Designing a minibinder for an Actinomycetes SRPBCC domain-containing protein

The binder covers a patch of loops, helical surface and a glycine-rich strand segment on an SRPBCC domain-containing protein from Actinomycetes. Prolines, alanines, a valine and a tyrosine make much of this patch nonpolar, with charged side chains nearby.

Target sequence: MIEIGSRARTLPAPPHVVWESLAEPRRPGARPWLRLLADEVEPRVLTAEKPGQAVWSSLWPSRPEDQIHFALTASRDGGTLLRFTLLTPGEAPDQSKTGHLRRRLNQLLFADLRYSYGQ

Starting binder, 68 residues: SNRPLTNEELWDLFPELLREAKRELRKAGKRVNAASFWAIYDEGREKGLSRRQVRRKFRAWLRRSLAQ

This is the structural model for those sequences.
Amino acid sequence: MIEIGSRARTLPAPPHVVWESLAEPRRPGARPWLRLLADEVEPRVLTAEKPGQAVWSSLWPSRPEDQIHFALTASRDGGTLLRFTLLTPGEAPDQSKTGHLRRRLNQLLFADLRYSYGQ
Amino acid sequence: SNRPLTNEELWDLFPELLREAKRELRKAGKRVNAASFWAIYDEGREKGLSRRQVRRKFRAWLRRSLAQ
């Protein structure tokens, strides 16, 4: 698979908490955070290895074979360093599309998910 | 009430507690230790703590964190 983009940021919750959010983003009893756009679709969780890894199917119907890989490690203060990596088995999109996909993942993970932990 | 919180209620409570913890610790020039803070959440889920019990454990945790 070819890497389209990757980014890592810290979140204020430990890996097992963040992992549960990624492995079951619609879990009853969880504060809603995964706010998809009208042109986006619900991801399937393709793999999930607690607490360090999860993989989603694509959010985008135009790129159905892309995957979003998550790596979670403990940070110094007991939070999580979350890295997403967007991968494709096909051809990488142009720079404009790549920018959009990265911005959407940044918004979902490093804004919306972060706020669910009490930003 | 002394009834155990549901998982939903527990999850909704912890963002409020984290915001309070950040406010209070910042006043003292300190940072939240996420591991010890979220250990209260884990205990609440595992033991079925009530809202009062969670708030009591949070206040104790905050006092200890301020004293460090």
């Amino acid at each position: 698979m070819i890497e389209i983009g990757s980014r890592a940021r810290t979140l204020p919750a430990p890996p097992h908490v963040v992992w549960e959010s990624l492995a079951e983003p619609r879990r009853p009893g969880a504060r809603p955070w995964l706010r998809l756009l009208a042109d986006e679709v619900e991801p399937r969780v393709l793999t999930a290895e607690k607490p360090g890894q999860a993989v989603w199917s694509s959010l985008w119907p135009s790129r159905p074979e892309d995957q979003i890989h998550f790596a979670l490690t403990a940070s110094r203060d007991g939070g999580t360093l979350l890295r997403f990596t967007l991968l494709t088995p096909g051809e990488a999109p142009d720079q404009s599309k790549t920018g959009h996909l990265r911005r959407r993942l940044n918004q979902l993970l490093f804004a919306d998910l972060r706020y669910s932990y009490g930003q | 009430s002394n009834r155990p919180l549901t998982n939903e209620e527990l999850w909704d409570l912890f963002p409020e507690l984290l915001r309070e913890a950040k406010r209070e610790l910042r006043k003292a020039g300190k940072r939240v230790n996420a591991a010890s803070f979220w250990a209260i959440y884990d205990e609440g889920r595992e033991k079925g703590l009530s809202r009062r019990q969670v708030r009591r454990k949070f206040r104790a945790w905050l006092r200890r964190s301020l004293a460090q």

All structures and changes in binding described here are computed predictions, and none has been checked by experiment.

On the binder's first helix, Trp11 and Pro15 meet target Arg31 and Tyr117, while Leu18 rests on target Pro12. On its second helix, Ala34 sits by target Asp77 and Gly78, Trp38 lies over the nonpolar patch, and Asp42 and Arg45 reach target His16 and Glu20. Each candidate is built from and compared with the current lead, initially the starting binder.

What does W11V+P15H do in the first helix? Predicted binding is reduced. Both original residues touch target Arg31 and Tyr117, and the tryptophan also covers target Val17 and Ala30. The candidate cannot be placed reliably on the target. Disturbing this shared surface is a plausible cause, but neither edit can be singled out.

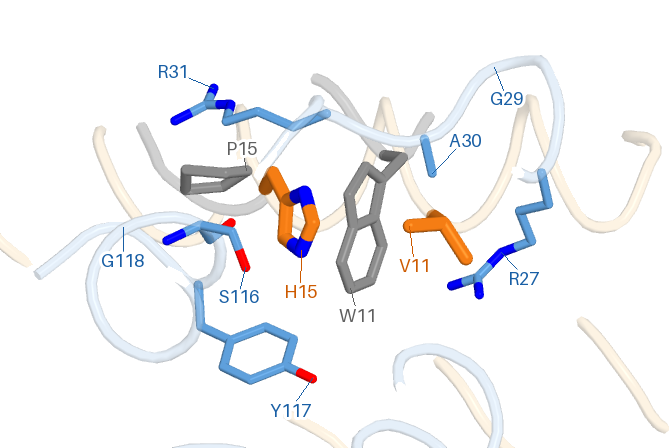
W11V+P15H near target Ala30, Arg31 and Tyr117, with old side chains in gray, new ones in orange and target residues in blue. Only one of the repeated predictions is pictured each time, with dashes for its possible hydrogen bonds; the description keeps to bonds found in a majority of the models.

How does N7S+V32K fare? It is predicted to be deleterious. Binder Asn7, in the first helix, only grazes target Gly29, and binder Val32, in a loop, only grazes target Asp77. The candidate has no dependable modelled position, and such faint contacts do not explain the loss.

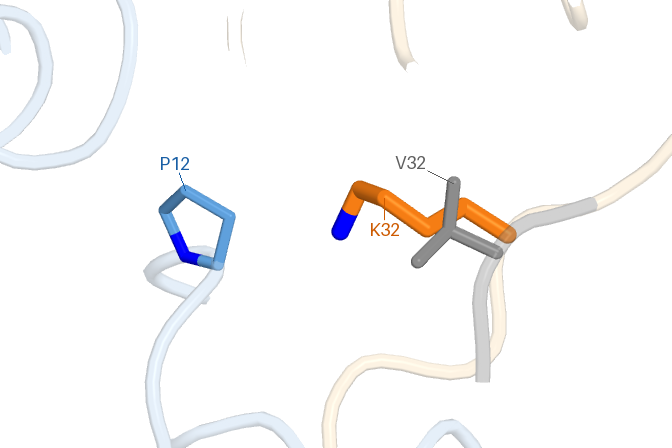
V32K with target Pro12.

What follows from W38V in the second helix? Predicted binding is reduced. Binder Trp38 hydrogen-bonds to the backbone of target Pro12 and lies against target Ala13, Pro14, Val17 and Tyr117. Valine has neither the broad ring nor its NH donor, which probably explains why no convincing complex emerges.

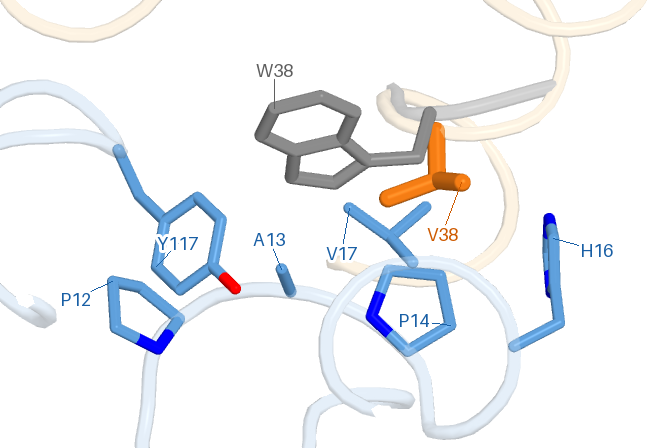
W38V overlaid on the earlier design's pose, with target Pro12, Pro14, Val17 and Tyr117.

And E8Y+W38L? The pair is predicted to be deleterious. Binder Glu8 originally rests on target Gly29, but the new contacts cannot be trusted. Leucine keeps position 38 hydrophobic, yet its side chain cannot bond to the target backbone. That is a likely cost, though the tyrosine may contribute.

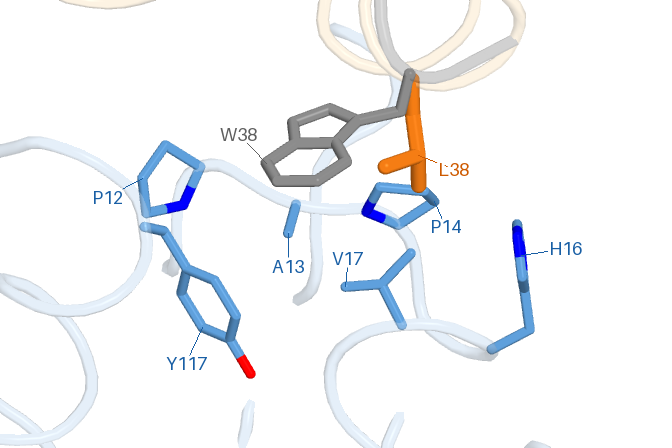
W38L overlaid on the earlier design's pose, with target Pro12, Pro14, His16 and Val17.

What happens with W11T+D12Y? Predicted binding is essentially unchanged, and the edits are not kept. Binder Thr11 merely brushes target Gly29, Ala30 and Arg31, while Tyr12 lies against that arginine, which Asp12 hardly reaches. The new ring may make up for the one removed next door.

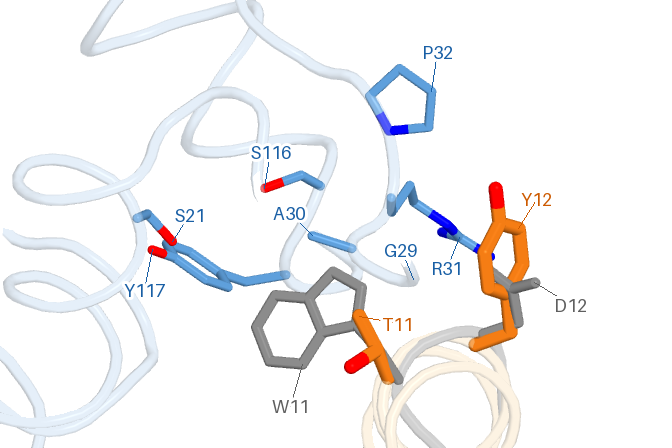
W11T+D12Y with target Gly29, Ala30, Arg31 and Tyr117.

Where does P15Y+W38L rank? Predicted binding is reduced. The edits replace the binder proline beside target Arg31 and Tyr117 and the tryptophan bonded to target Pro12, leaving the binding geometry uncertain. Losing Trp38 could be enough, so this says little about tyrosine at position 15.

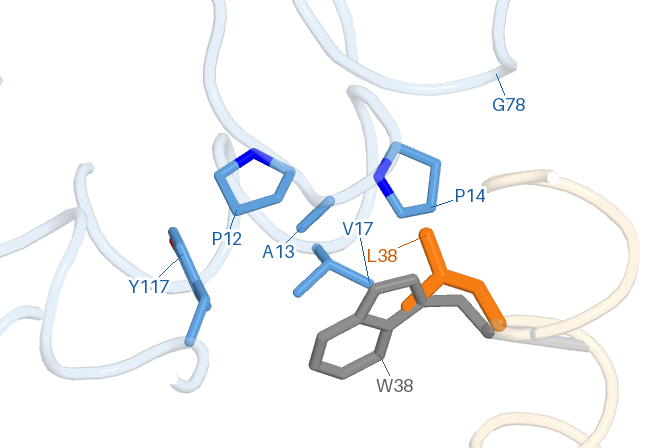
W38L overlaid on the earlier design's pose, with target Pro12, Val17, Gly78 and Tyr117.

What is the effect of L18G+D42E? It is predicted to be neutral and is not carried forward. Binder Gly18 gives up leucine's contact with target Pro12, and binder Arg19 leaves target Gly118. Binder Glu42 keeps the carboxylate hydrogen bond to target His16, although it nears the like charge of target Glu20. The lost contacts appear dispensable here.

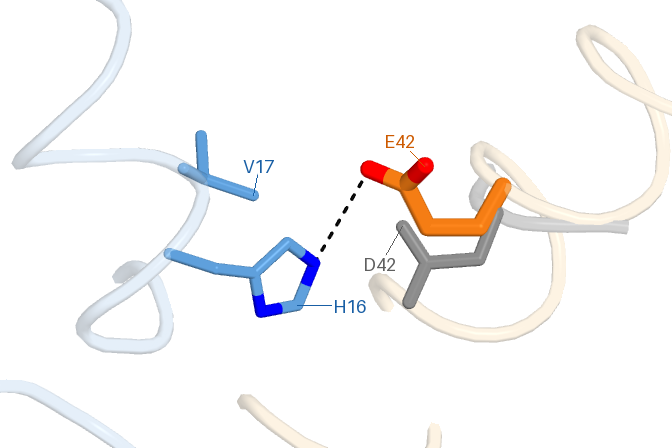
D42E with target His16 and Val17.

How about A35L+D42R, both in the second helix? Predicted binding is reduced. Binder Ala35 lightly touches target Asp77 and Gly78, and binder Asp42 bonds to target His16. Leucine might crowd the former site, or charge reversal might spoil the latter. Without a reliable complex, both remain conjecture.

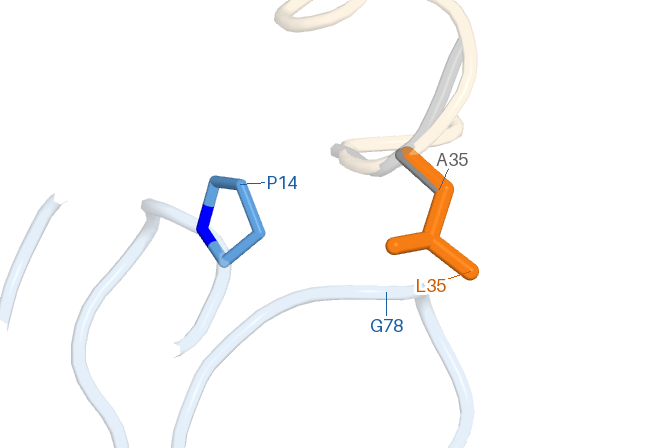
A35L overlaid on the earlier design's pose, with target Pro14 and Gly78.

What comes of A34S+A35S? These edits are predicted to be deleterious. Binder Ala34 touches target Gly78 and shares a backbone hydrogen bond with target Asp77, with binder Ala35 alongside. The candidate's placement is uncertain, but hydroxyl groups may be costly here if they shed water without finding partners.

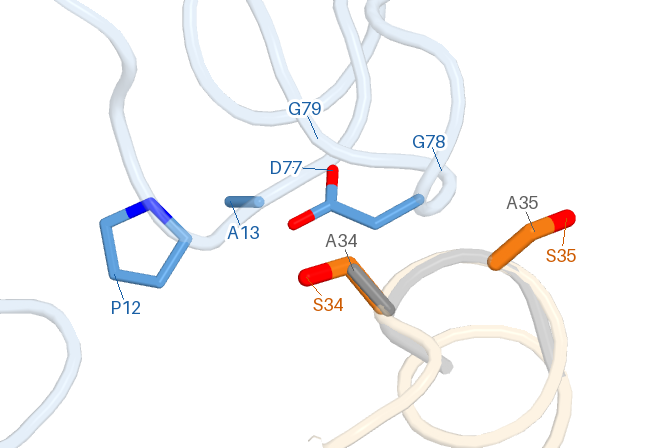
A34S+A35S with target Pro12, Asp77, Gly78 and Gly79.

What does N7Q do? Predicted binding is unchanged, so the starting binder remains the current lead. Glutamine skims target Gly29 just as asparagine does, and the longer amide apparently finds nothing more to hold.

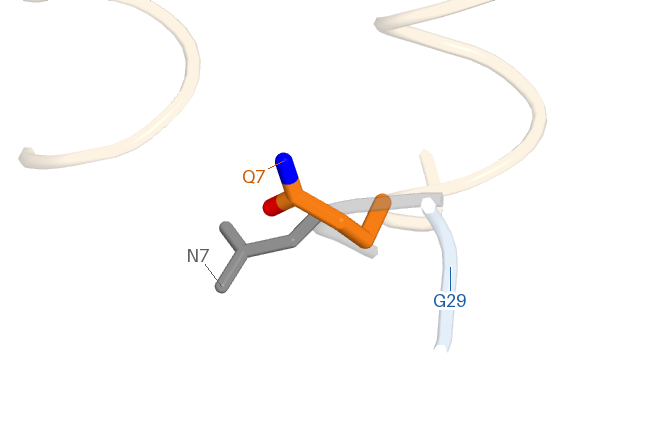
N7Q with target Gly29.

How does P15K+A35R compare? It is predicted to be deleterious. Lysine puts positive charge where binder Pro15 meets target Arg31 and Tyr117, and arginine adds bulk where binder Ala35 approaches target Gly78. Repulsion or crowding could be responsible, but no trustworthy structure distinguishes them.

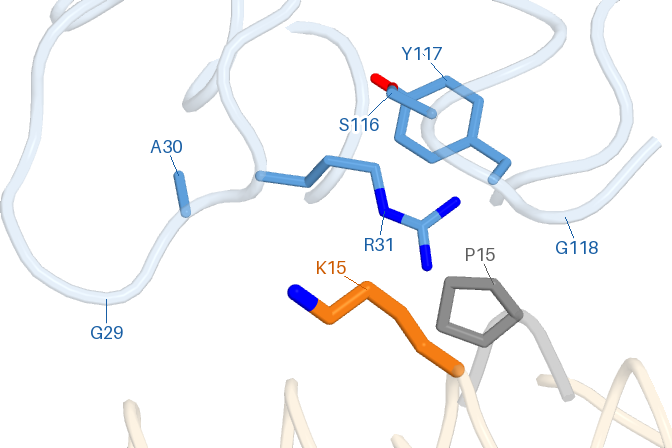
P15K with target Arg31, Tyr117 and Gly118.

What about E8K+R45M? The pair is predicted to be neutral and is not kept. Binder Lys8 rests on target Gly29 as glutamate does. Binder Met45 loses arginine's salt bridge to target Glu20 but also removes a positive charge near target Arg27, so the two effects may cancel.

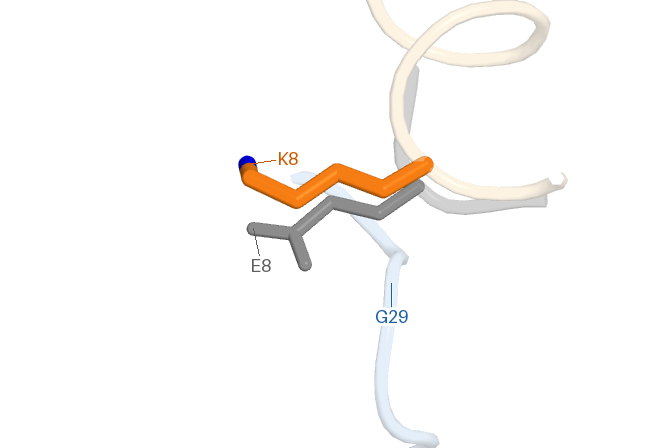
E8K with target Gly29.

What results from A34Y? Predicted binding is greatly improved, and this candidate becomes the current lead. Binder Tyr34 keeps the backbone hydrogen bond to target Asp77 and spreads over target Pro12, Asp77, Gly78 and Gly79, where alanine covers only Gly78. Glycines leave their backbone exposed, and a flat ring probably suits that surface and the adjacent proline. Elsewhere, binder Ala35 settles onto target Gly78, while binder Trp11 loses touch with target Val17.

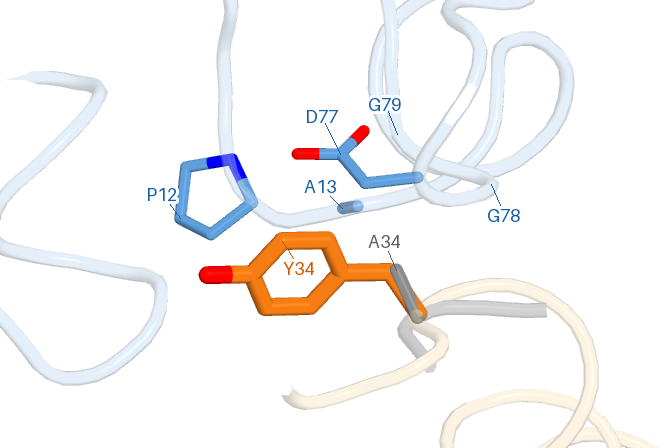
A34Y with target Pro12, Asp77, Gly78 and Gly79.

How does P15V+K22R fare? Predicted binding is about unchanged, and the current lead stays. Binder position 15 trades target Tyr117 for Arg31 and Gly118, and binder Arg22 hydrogen-bonds to target Gln119. Binder Trp11 also gains contact with target Arg31 and a bond to the backbone of target Ser116. These additions bring no evident net benefit.

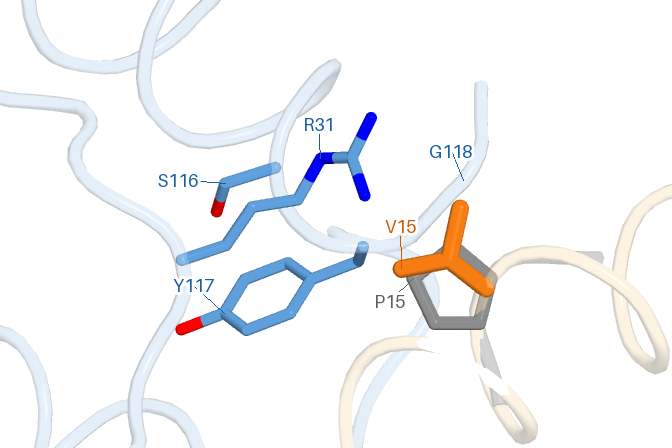
P15V with target Arg31, Tyr117 and Gly118.

What happens with N7R+Y34R? It is predicted to be strongly deleterious. Binder Asn7 scarcely reaches target Gly29, whereas binder Tyr34 covers the target's glycine-rich segment. The candidate yields no credible complex. Removing the ring is the likelier cause, although the edits are not tested apart.

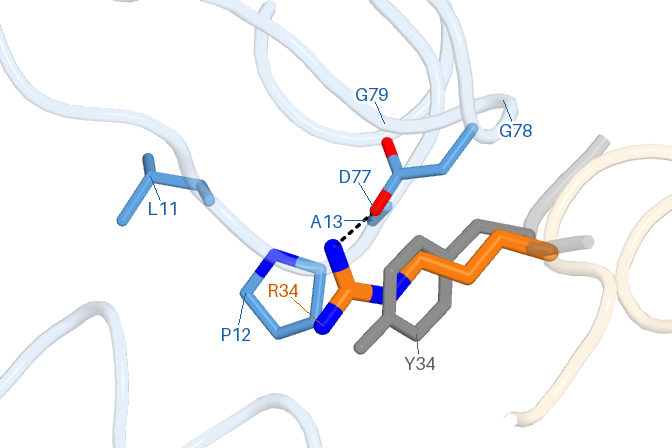
Y34R with target Pro12, Asp77, Gly78 and Gly79.

And K22R alone? It is predicted to be neutral and is not retained. Binder Lys22 sits at the fringe of target Pro12 and Gln119, and arginine forms a hydrogen bond to the latter. Such a peripheral bond may be worth little more than the bonds to water it replaces.

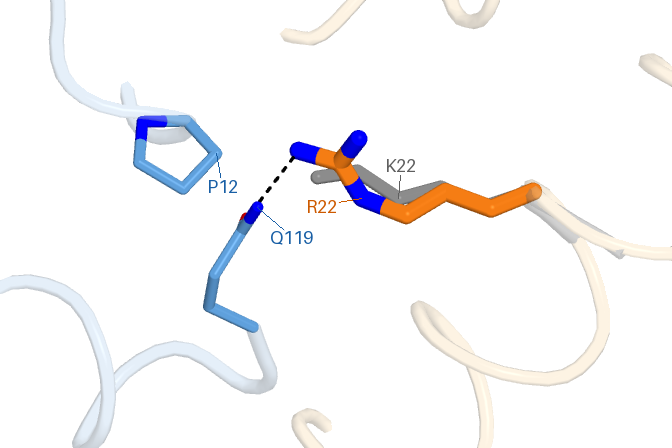
K22R with target Pro12 and Gln119.

What is the effect of W11F+P15A? Predicted binding is improved, making this the current lead. Binder Phe11 keeps tryptophan's contacts with target Ala30 and Tyr117 and adds target Arg31. Binder position 15 shifts from that tyrosine to that arginine, which binder Asp12 now also meets, and binder Arg45 is no longer close to target Arg27. The smaller side chains may let the helix sit more snugly, but this comparison cannot divide the credit.

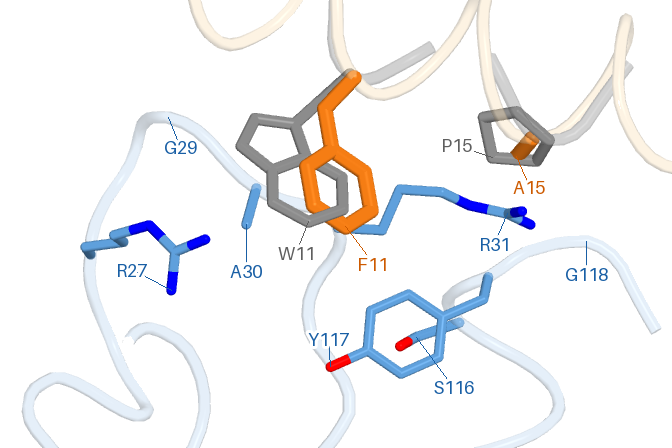
W11F+P15A with target Ala30, Arg31 and Tyr117.

Where does N7E+A15P rank? Predicted binding is unchanged, so neither edit is kept. Binder Glu7 forms a salt bridge with target Arg27, binder Tyr41 hydrogen-bonds to the same arginine, and binder Pro15 regains target Tyr117. However, binder Arg45 again nears target Arg27, and binder Arg19 leaves target Gly118. Gains and losses may balance.

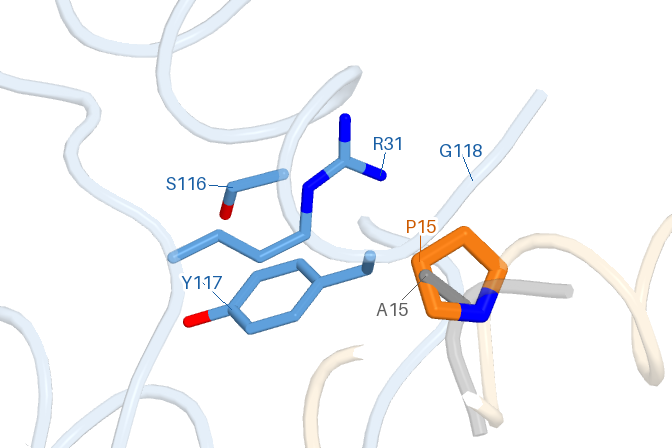
A15P with target Arg31, Tyr117 and Gly118.

What does F11W do? It is predicted to be deleterious, so phenylalanine stays. Tryptophan still meets target Ala30, Arg31 and Tyr117 and even bonds to the backbone of target Ser116, but binder Asp12 and Ala15 both lose target Arg31. This single edit shows that the predictions prefer phenylalanine in this setting, perhaps because the larger ring keeps its neighbors from the arginine.

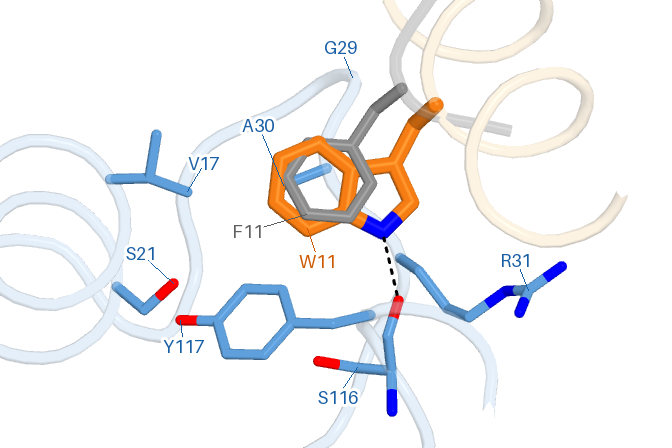
F11W with target Ala30, Arg31, Ser116 and Tyr117.

The best design overall carries W11F+P15A+A34Y, with a confidently modelled interface and predicted binding greatly improved over the start.

Its sequence: SNRPLTNEELFDLFAELLREAKRELRKAGKRVNYASFWAIYDEGREKGLSRRQVRRKFRAWLRRSLAQ

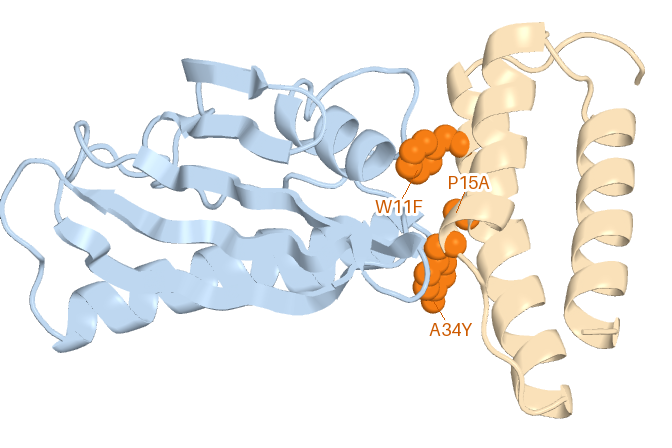
The whole final complex, with the target in pale blue, the binder in pale orange and the side chains changed by W11F+P15A+A34Y as orange spheres.

For this target, the predictions favor an interface carried by aromatic side chains. Binder position 34 does best with tyrosine lying across target Pro12 and Asp77 to Gly79, with its backbone hydrogen bond intact. Binder position 38 favors tryptophan, which both covers the nonpolar patch and bonds to the target backbone. At binder position 11, phenylalanine suits target Ala30, Arg31 and Tyr117, alongside a compact residue such as alanine or proline at position 15. Aspartate or glutamate at binder position 42 maintains the hydrogen bond to target His16.

Extra polar contacts from binder positions 7 and 22 bring no clear predicted gain. The predictions argue against shrinking binder Trp38 or enlarging Phe11 to tryptophan. Less certainly, because the evidence comes from paired edits, they also disfavor serine or arginine at binder position 34, histidine, lysine or tyrosine at 15, arginine at 42, and replacing the small alanine at 35.